# Side-chain swaps in a minibinder against a WbuC-family cupin

Target, a WbuC-family cupin fold metalloprotein from Limnobaculum zhutongyuii: MSIGMLNNNILDDLRDRAILSPRRRAHLNIHNSYDSIIQKVISYVCTDSYIPPHYHYLDYQLETFVVLNGEFVLYTFDDTGIITSRTVLNNKNPIYEVNTHTIHTVVANSVDSILLEIKQGPFFAETSKAFPLWSVLENDDRANDGFEWLKQAQVGDVWCI

Starting design, a 63-residue minibinder: GPERIPLEKFSPEQQAAIREQLERQKGRDAPPVVRLNDEGIVEIYNYEAFLDVLEYDGLTFDQ

Predicted starting complex, target first:
Amino acid sequence: MSIGMLNNNILDDLRDRAILSPRRRAHLNIHNSYDSIIQKVISYVCTDSYIPPHYHYLDYQLETFVVLNGEFVLYTFDDTGIITSRTVLNNKNPIYEVNTHTIHTVVANSVDSILLEIKQGPFFAETSKAFPLWSVLENDDRANDGFEWLKQAQVGDVWCI
Amino acid sequence: GPERIPLEKFSPEQQAAIREQLERQKGRDAPPVVRLNDEGIVEIYNYEAFLDVLEYDGLTFDQ
Repeated sequence: MSIGMLNNNILDDLRDRAILSPRRRAHLNIHNSYDSIIQKVISYVCTDSYIPPHYHYLDYQLETFVVLNGEFVLYTFDDTGIITSRTVLNNKNPIYEVNTHTIHTVVANSVDSILLEIKQGPFFAETSKAFPLWSVLENDDRANDGFEWLKQAQVGDVWCI
Repeated sequence: GPERIPLEKFSPEQQAAIREQLERQKGRDAPPVVRLNDEGIVEIYNYEAFLDVLEYDGLTFDQ
């Protein structure tokens, strides 16, 4: 679904979908289709939503994050699972751009945390995300342990779940 | 092996999203996200990508 203007009704719907989702997050596309050359995704992320560390597989998939409300912590990793940066994003520091192939994730750190993700399209699900071997996926029995580790992690810590 | 779910267990909107993904992945040099076999069974090979497919259209997967 594409929209040219956000309003409170659309944002309330997004929040409701996120709260009810097993993933505890929900997405709204501003762009028109999978084939749009600029993909712009609004995400409401609950504070208990685990987004596995991942990178974008295709060379053109540089991704810009813009915080629209609340607060996120953005983590980057090297290939071995060492945290290379930890950045708090909020209305005072709202923009972060992740280079292609950089392993990253975000954790929502406040109620009503909403961000905009901007990346080059087209979107192909099979090649959109890649996961380093050490990353714990959402359906893995260790996912909760990974998320709890991540919330306490600092630069220089190594993922060891 | 891949999670296997009869297509009719999905809502009509979910079925449409799955069929679009089946079409879009044709001919691509990448492992498929899903397959639909001759018995009408959806086989999910890439779980994270499958969730992304459904959520791209604002749908959920409660499995």

The site consists mostly of target loops, with a few strand residues. It includes basic Arg23 and Lys129, acidic Asp35, Glu126 and Glu138, and aromatic Tyr34, Phe123 and Phe124. The binder meets it mainly with two helices and a loop between them. Each mutant is made from the running best, initially the starting design, and compared with it. All structures and binding effects are computed estimates, plausible but unmeasured.

## L51Y

L51Y is predicted to be harmful. Leu51, in the binder's second helix, rests against target Arg23. Tyrosine keeps that contact, but binder Glu48 loses touch with target Leu137. The bulkier ring may shift the neighbouring part of the helix.

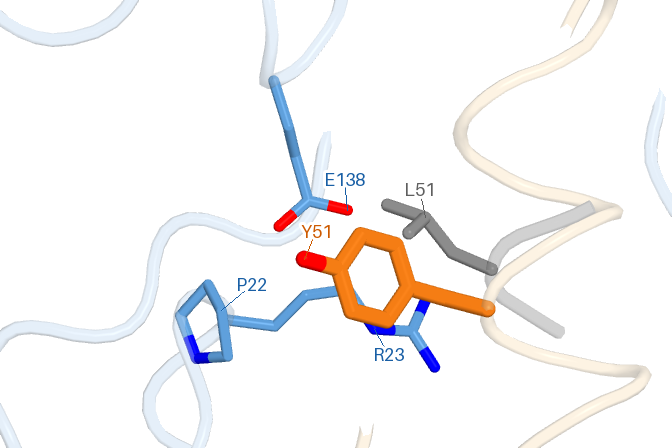
L51Y beside target Pro22, Arg23 and Glu138, with the old side chain gray, the new one orange and target residues blue. These views use one predicted model apiece and draw its polar contacts as dashes; the text goes by what most predictions agree on, which may be fewer bonds.

## L51D

With L51D, the modelled interface deteriorates sharply. The binder can no longer be placed reliably, so there are no new contacts to examine. Although a carboxylate might seem to suit target Arg23, aspartate probably lacks the nonpolar surface that leucine lays against it, and adds charge near target Glu138.

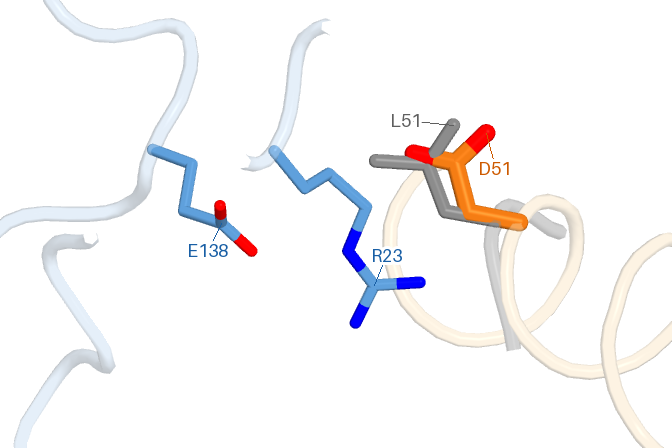
L51D with target Arg23 and Glu138.

## E55H

E55H scores far below the running best. Glu55, a turn further along the second helix, lies against target Arg23 and forms a salt bridge with it. The histidine mutant has no dependable binding geometry, perhaps because a mostly neutral ring cannot replace that charge pair.

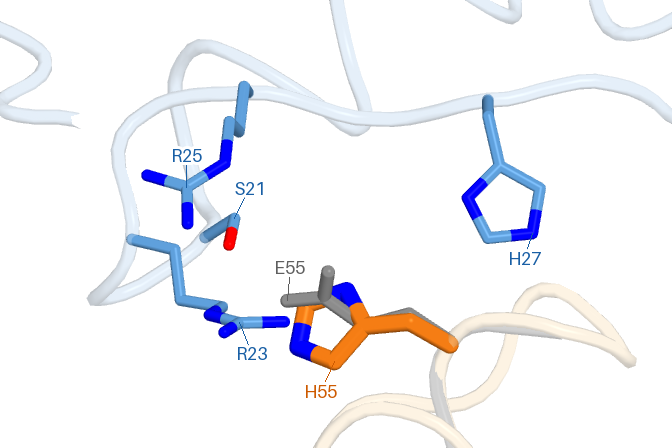
E55H with target Ser21, Arg23, Arg25 and His27.

## E55V

Predicted binding is much weaker with E55V, and the binder's position again becomes uncertain. Valine cannot form the salt bridge that Glu55 makes with target Arg23. Its branched shape also suits helices poorly, though lost charge is the feature it shares with histidine.

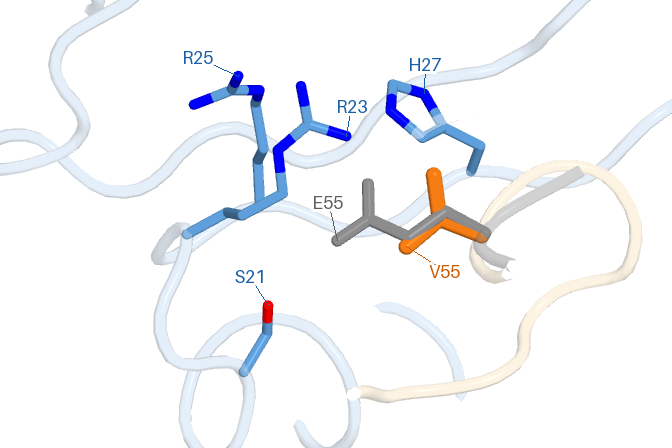
E55V with target Ser21, Arg23, Arg25 and His27.

## Y56S

The Y56S mutant scores below the running best. Tyr56, in the binder's second helix, nestles among target Asn29, His31, Tyr34 and Phe123. It hydrogen-bonds to His31, Gln39 and the backbone of Ser33 and Tyr34. Serine retains only a backbone hydrogen bond to Asn29 and contact with Tyr34, and is apparently too short to fill this pocket.

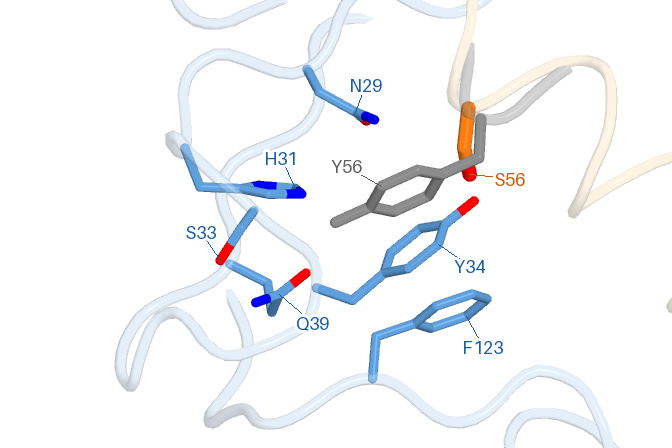
Y56S among target Asn29, His31, Ser33, Tyr34, Gln39 and Phe123.

## E55D

E55D is predicted to be harmless. Aspartate gives up the close packing of Glu55 against target Arg23 but preserves the salt bridge. Set beside histidine and valine, it suggests that negative charge matters more here than length. The running best keeps glutamate.

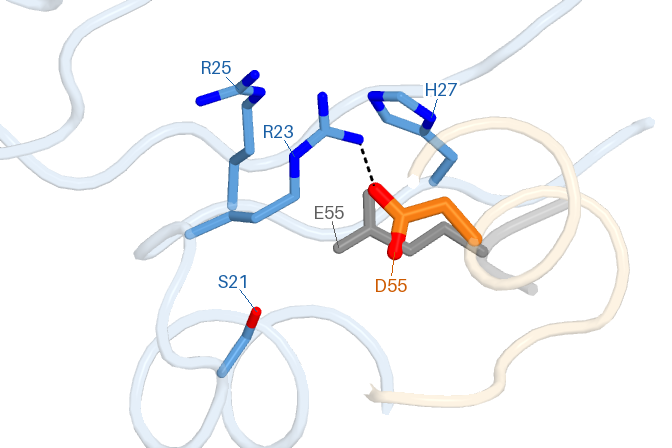
E55D with target Ser21, Arg23, Arg25 and His27.

## Y56H

Y56H weakens predicted binding. Histidine preserves more of the tyrosine's role than serine does, touching target Asn29, Tyr34 and Phe123 and hydrogen-bonding to Asn29 and His31. The bonds to Gln39 and the Ser33 and Tyr34 backbone disappear, however, suggesting that a smaller ring cannot reach them.

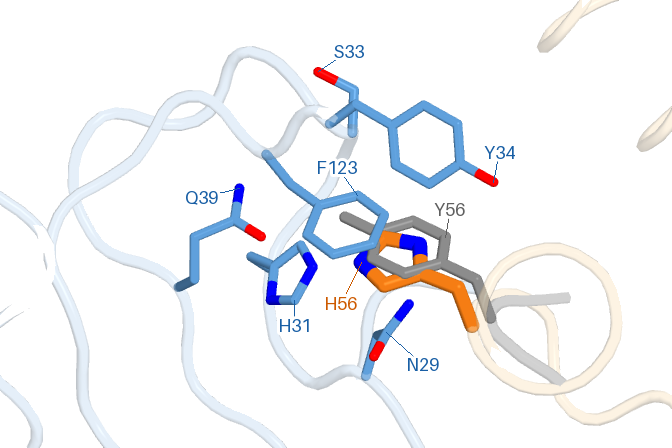
Y56H among target Asn29, His31, Ser33, Tyr34, Gln39 and Phe123.

## R28Y

The modelled interface deteriorates with R28Y. Arg28, in the loop after the binder's first helix, lies against target Phe124, forms a salt bridge with Glu126 and hydrogen-bonds to Thr127. Tyrosine touches Phe124 and Glu126 but makes neither polar link.

Nearby, binder Glu20 loses contact with target Tyr34, and binder Arg24 loses its salt bridge to Asp35 and its hydrogen bond to the Phe123 backbone. Arg28 therefore seems to help seat the first helix.

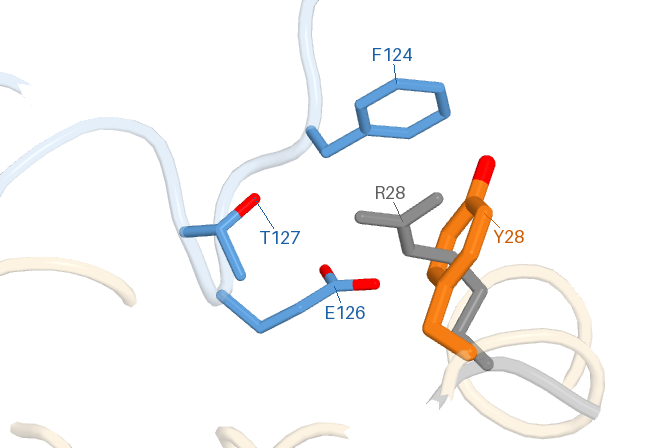
R28Y with target Phe124, Glu126 and Thr127.

## Y56Q

Y56Q is predicted to be harmful. Glutamine hydrogen-bonds to target Asn29 and touches Tyr34 and Phe123, but loses the tyrosine's bonds to His31, Gln39 and the Ser33 and Tyr34 backbone. Binder Glu55 gains a hydrogen bond and packing with target His27, which does not compensate. As with serine and histidine, the likely deficit is a large ring with a hydroxyl at its tip.

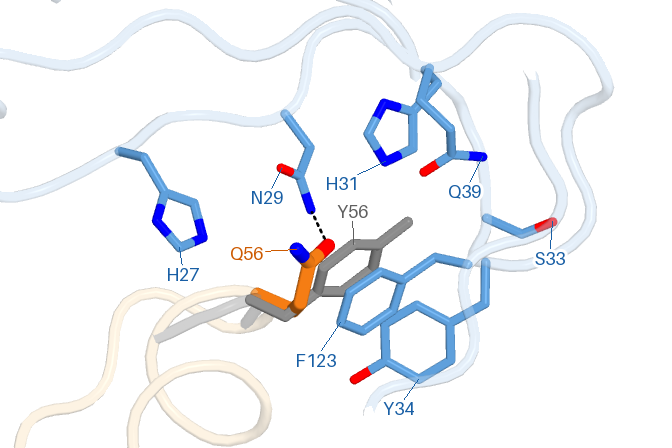
Y56Q among target His27, Asn29, His31, Ser33, Tyr34, Gln39 and Phe123.

## E55L

With E55L, predicted binding is far weaker, and no trustworthy arrangement of the complex emerges. Leucine favors helices and is close to glutamate in size, so poor helix formation is an unlikely cause. The missing salt bridge to target Arg23 better fits all the swaps at this position.

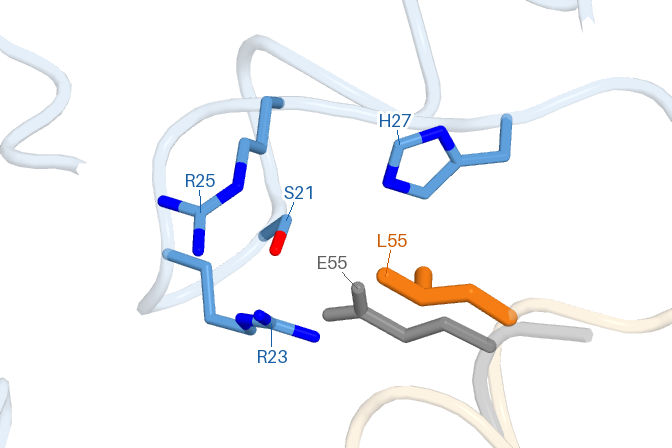
E55L with target Ser21, Arg23, Arg25 and His27.

## D62Y

D62Y leaves predicted binding about the same. Asp62, in the binder's C-terminal tail, only grazes target Pro22, whereas tyrosine settles against it. Aromatic rings often stack well with proline, but this peripheral contact seems to add little, and the swap is not kept.

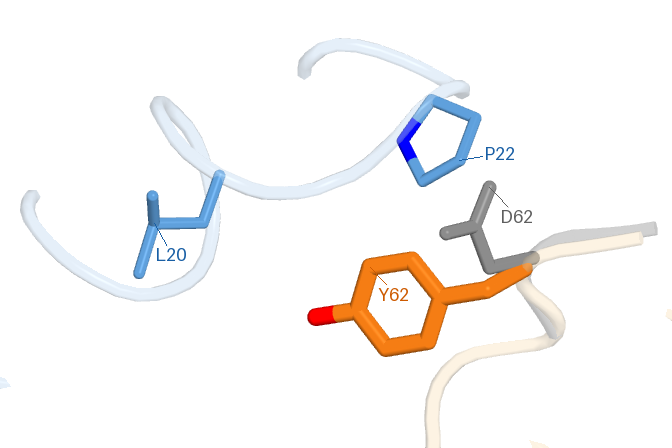
D62Y with target Leu20 and Pro22.

## L51M

The L51M mutant scores level with the running best. Methionine lies against target Arg23 much as leucine does. Considered with tyrosine and aspartate, it suggests that the position suits a medium-sized nonpolar side chain. Leucine stays.

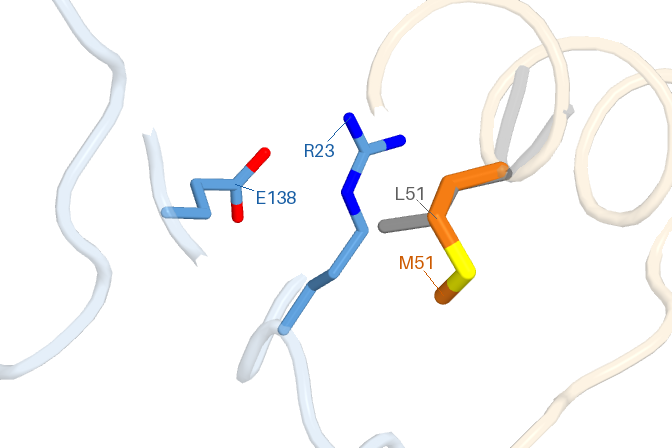
L51M with target Arg23 and Glu138.

## Y47L

Y47L is predicted to be harmless. Tyr47, early in the binder's second helix, touches target Asn139, and leucine does the same. Binder Glu55 also comes into contact with target His27. The ring and hydroxyl appear dispensable, but with no net gain the running best retains tyrosine.

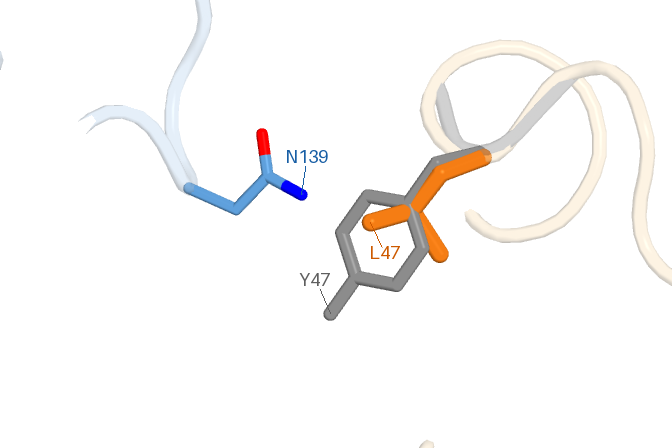
Y47L with target Asn139.

## E20K

The modelled interface improves with E20K, and this mutant becomes the running best. Binder residue 20, in the first helix, rests against target Tyr34 as either glutamate or lysine. Binder Glu55 gains contact with target His27, but it does so in Y47L without benefit, so the contacts do not explain the gain. A positive charge may simply be more welcome near target Asp35, although no new salt bridge appears.

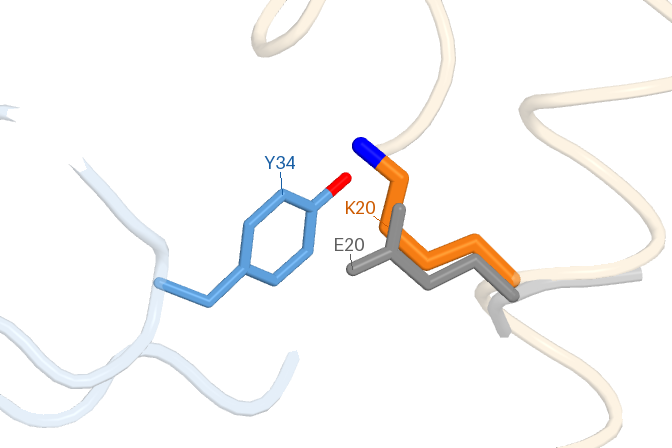
E20K with target Tyr34.

## Q25I

Q25I scores below the running best, which now carries E20K. Both glutamine and isoleucine at this first-helix position only brush target Glu126. Elsewhere, binder Thr60 gains contact with target Pro22, but binder Arg28 loses its hydrogen bond to Thr127 and binder Val33 parts from Ala125. The branched side chain may disturb the adjoining binder loop.

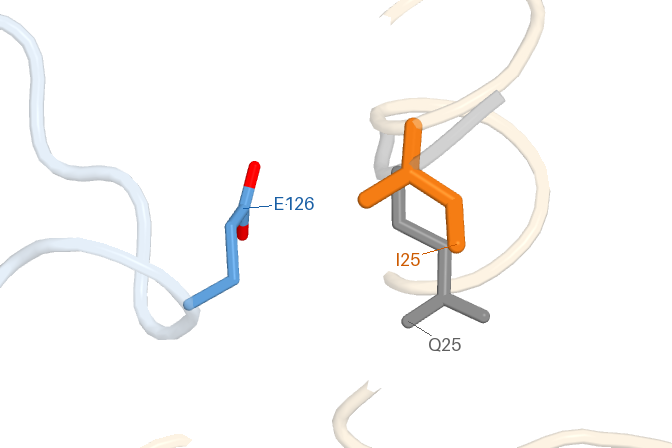
Q25I with target Glu126.

## E55D

Repeated in the presence of Lys20, E55D leaves predicted binding essentially unchanged. Glu55 here forms a salt bridge with target Arg23 and touches His27. Aspartate gives up His27 but lies against Arg23 and keeps the bridge, again suggesting that charge is the main requirement. The swap is not carried forward.

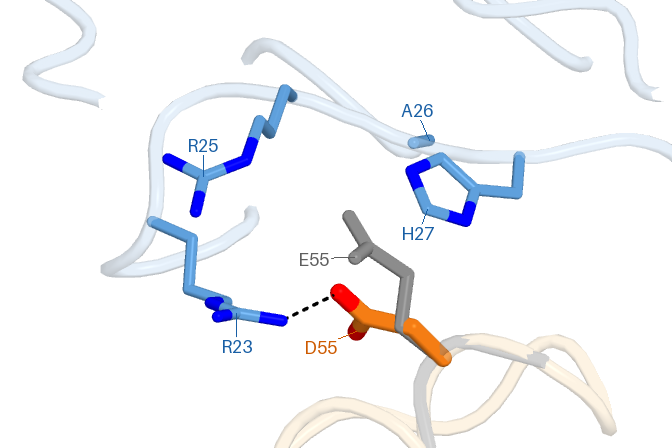
E55D with target Arg23, Arg25, Ala26 and His27.

## T60S

T60S is predicted to be helpful and joins E20K in the running best. Binder residue 60, in the tail after the second helix, touches target Ser21 before and after the swap, so the contacts offer no explanation. Removing a methyl group while keeping the hydroxyl might let the tail settle more comfortably.

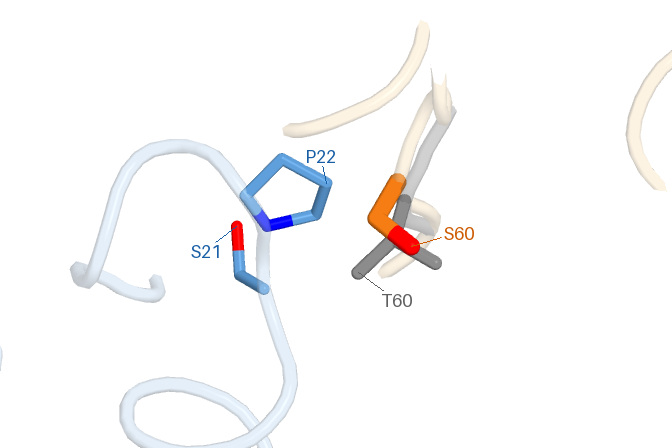
T60S with target Ser21 and Pro22.

## D57E

Predicted binding is stronger with D57E, which is carried forward. Asp57, late in the binder's second helix, hydrogen-bonds to target Tyr34. Glutamate keeps that bond and also lies against the tyrosine.

Binder Glu55 gains a salt bridge to target Arg25, while binder Tyr56 loses its hydrogen bond to Gln39 and recovers one to the Tyr34 backbone. The extra methylene probably allows a closer fit for this end of the helix, though the benefit cannot be assigned to any single contact.

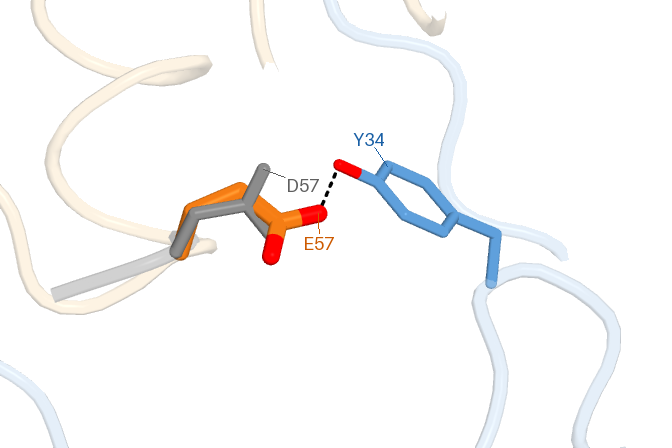
D57E with target Tyr34.

## The resulting design

The best design overall is E20K+T60S+D57E. It scores far above the starting design, and its interface is predicted with confidence.

Final sequence: GPERIPLEKFSPEQQAAIRKQLERQKGRDAPPVVRLNDEGIVEIYNYEAFLDVLEYEGLSFDQ

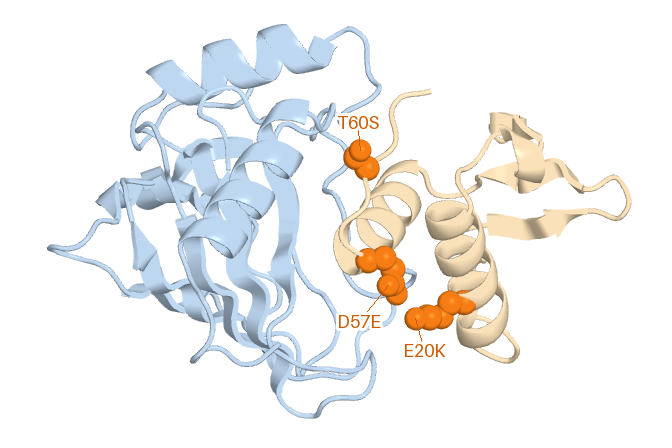
The whole final complex, with the target pale blue, the binder pale orange and the side chains that differ from the start shown as orange spheres.

## What the predictions favor against this target

The predictions favor acidic side chains around target Arg23. Binder Glu48, Asp52 and Glu55 all form salt bridges with it, and Asp52 also pairs with target Lys129. Of these, only position 55 is varied: it accepts glutamate or aspartate, while histidine, valine and leucine carry large predicted penalties. Beside these acids, position 51 suits leucine or methionine, with tyrosine disfavored and aspartate strongly so.

The pocket lined by target Asn29, His31, Tyr34 and Phe123 favors tyrosine at binder position 56 over the smaller polar residues tried. Toward target Asp35, Phe124 and Glu126, the binder's Arg24 and Arg28 combine salt bridges with packing against aromatic rings, and an aromatic replacement for Arg28 is predicted to weaken binding.

At the margins, the predictions favor Lys20 and Glu57 against target Tyr34 and Ser60 against target Ser21. Positions 47 and 62 tolerate the swaps tried. Isoleucine at position 25 is best avoided, even though that position makes little direct contact with the target.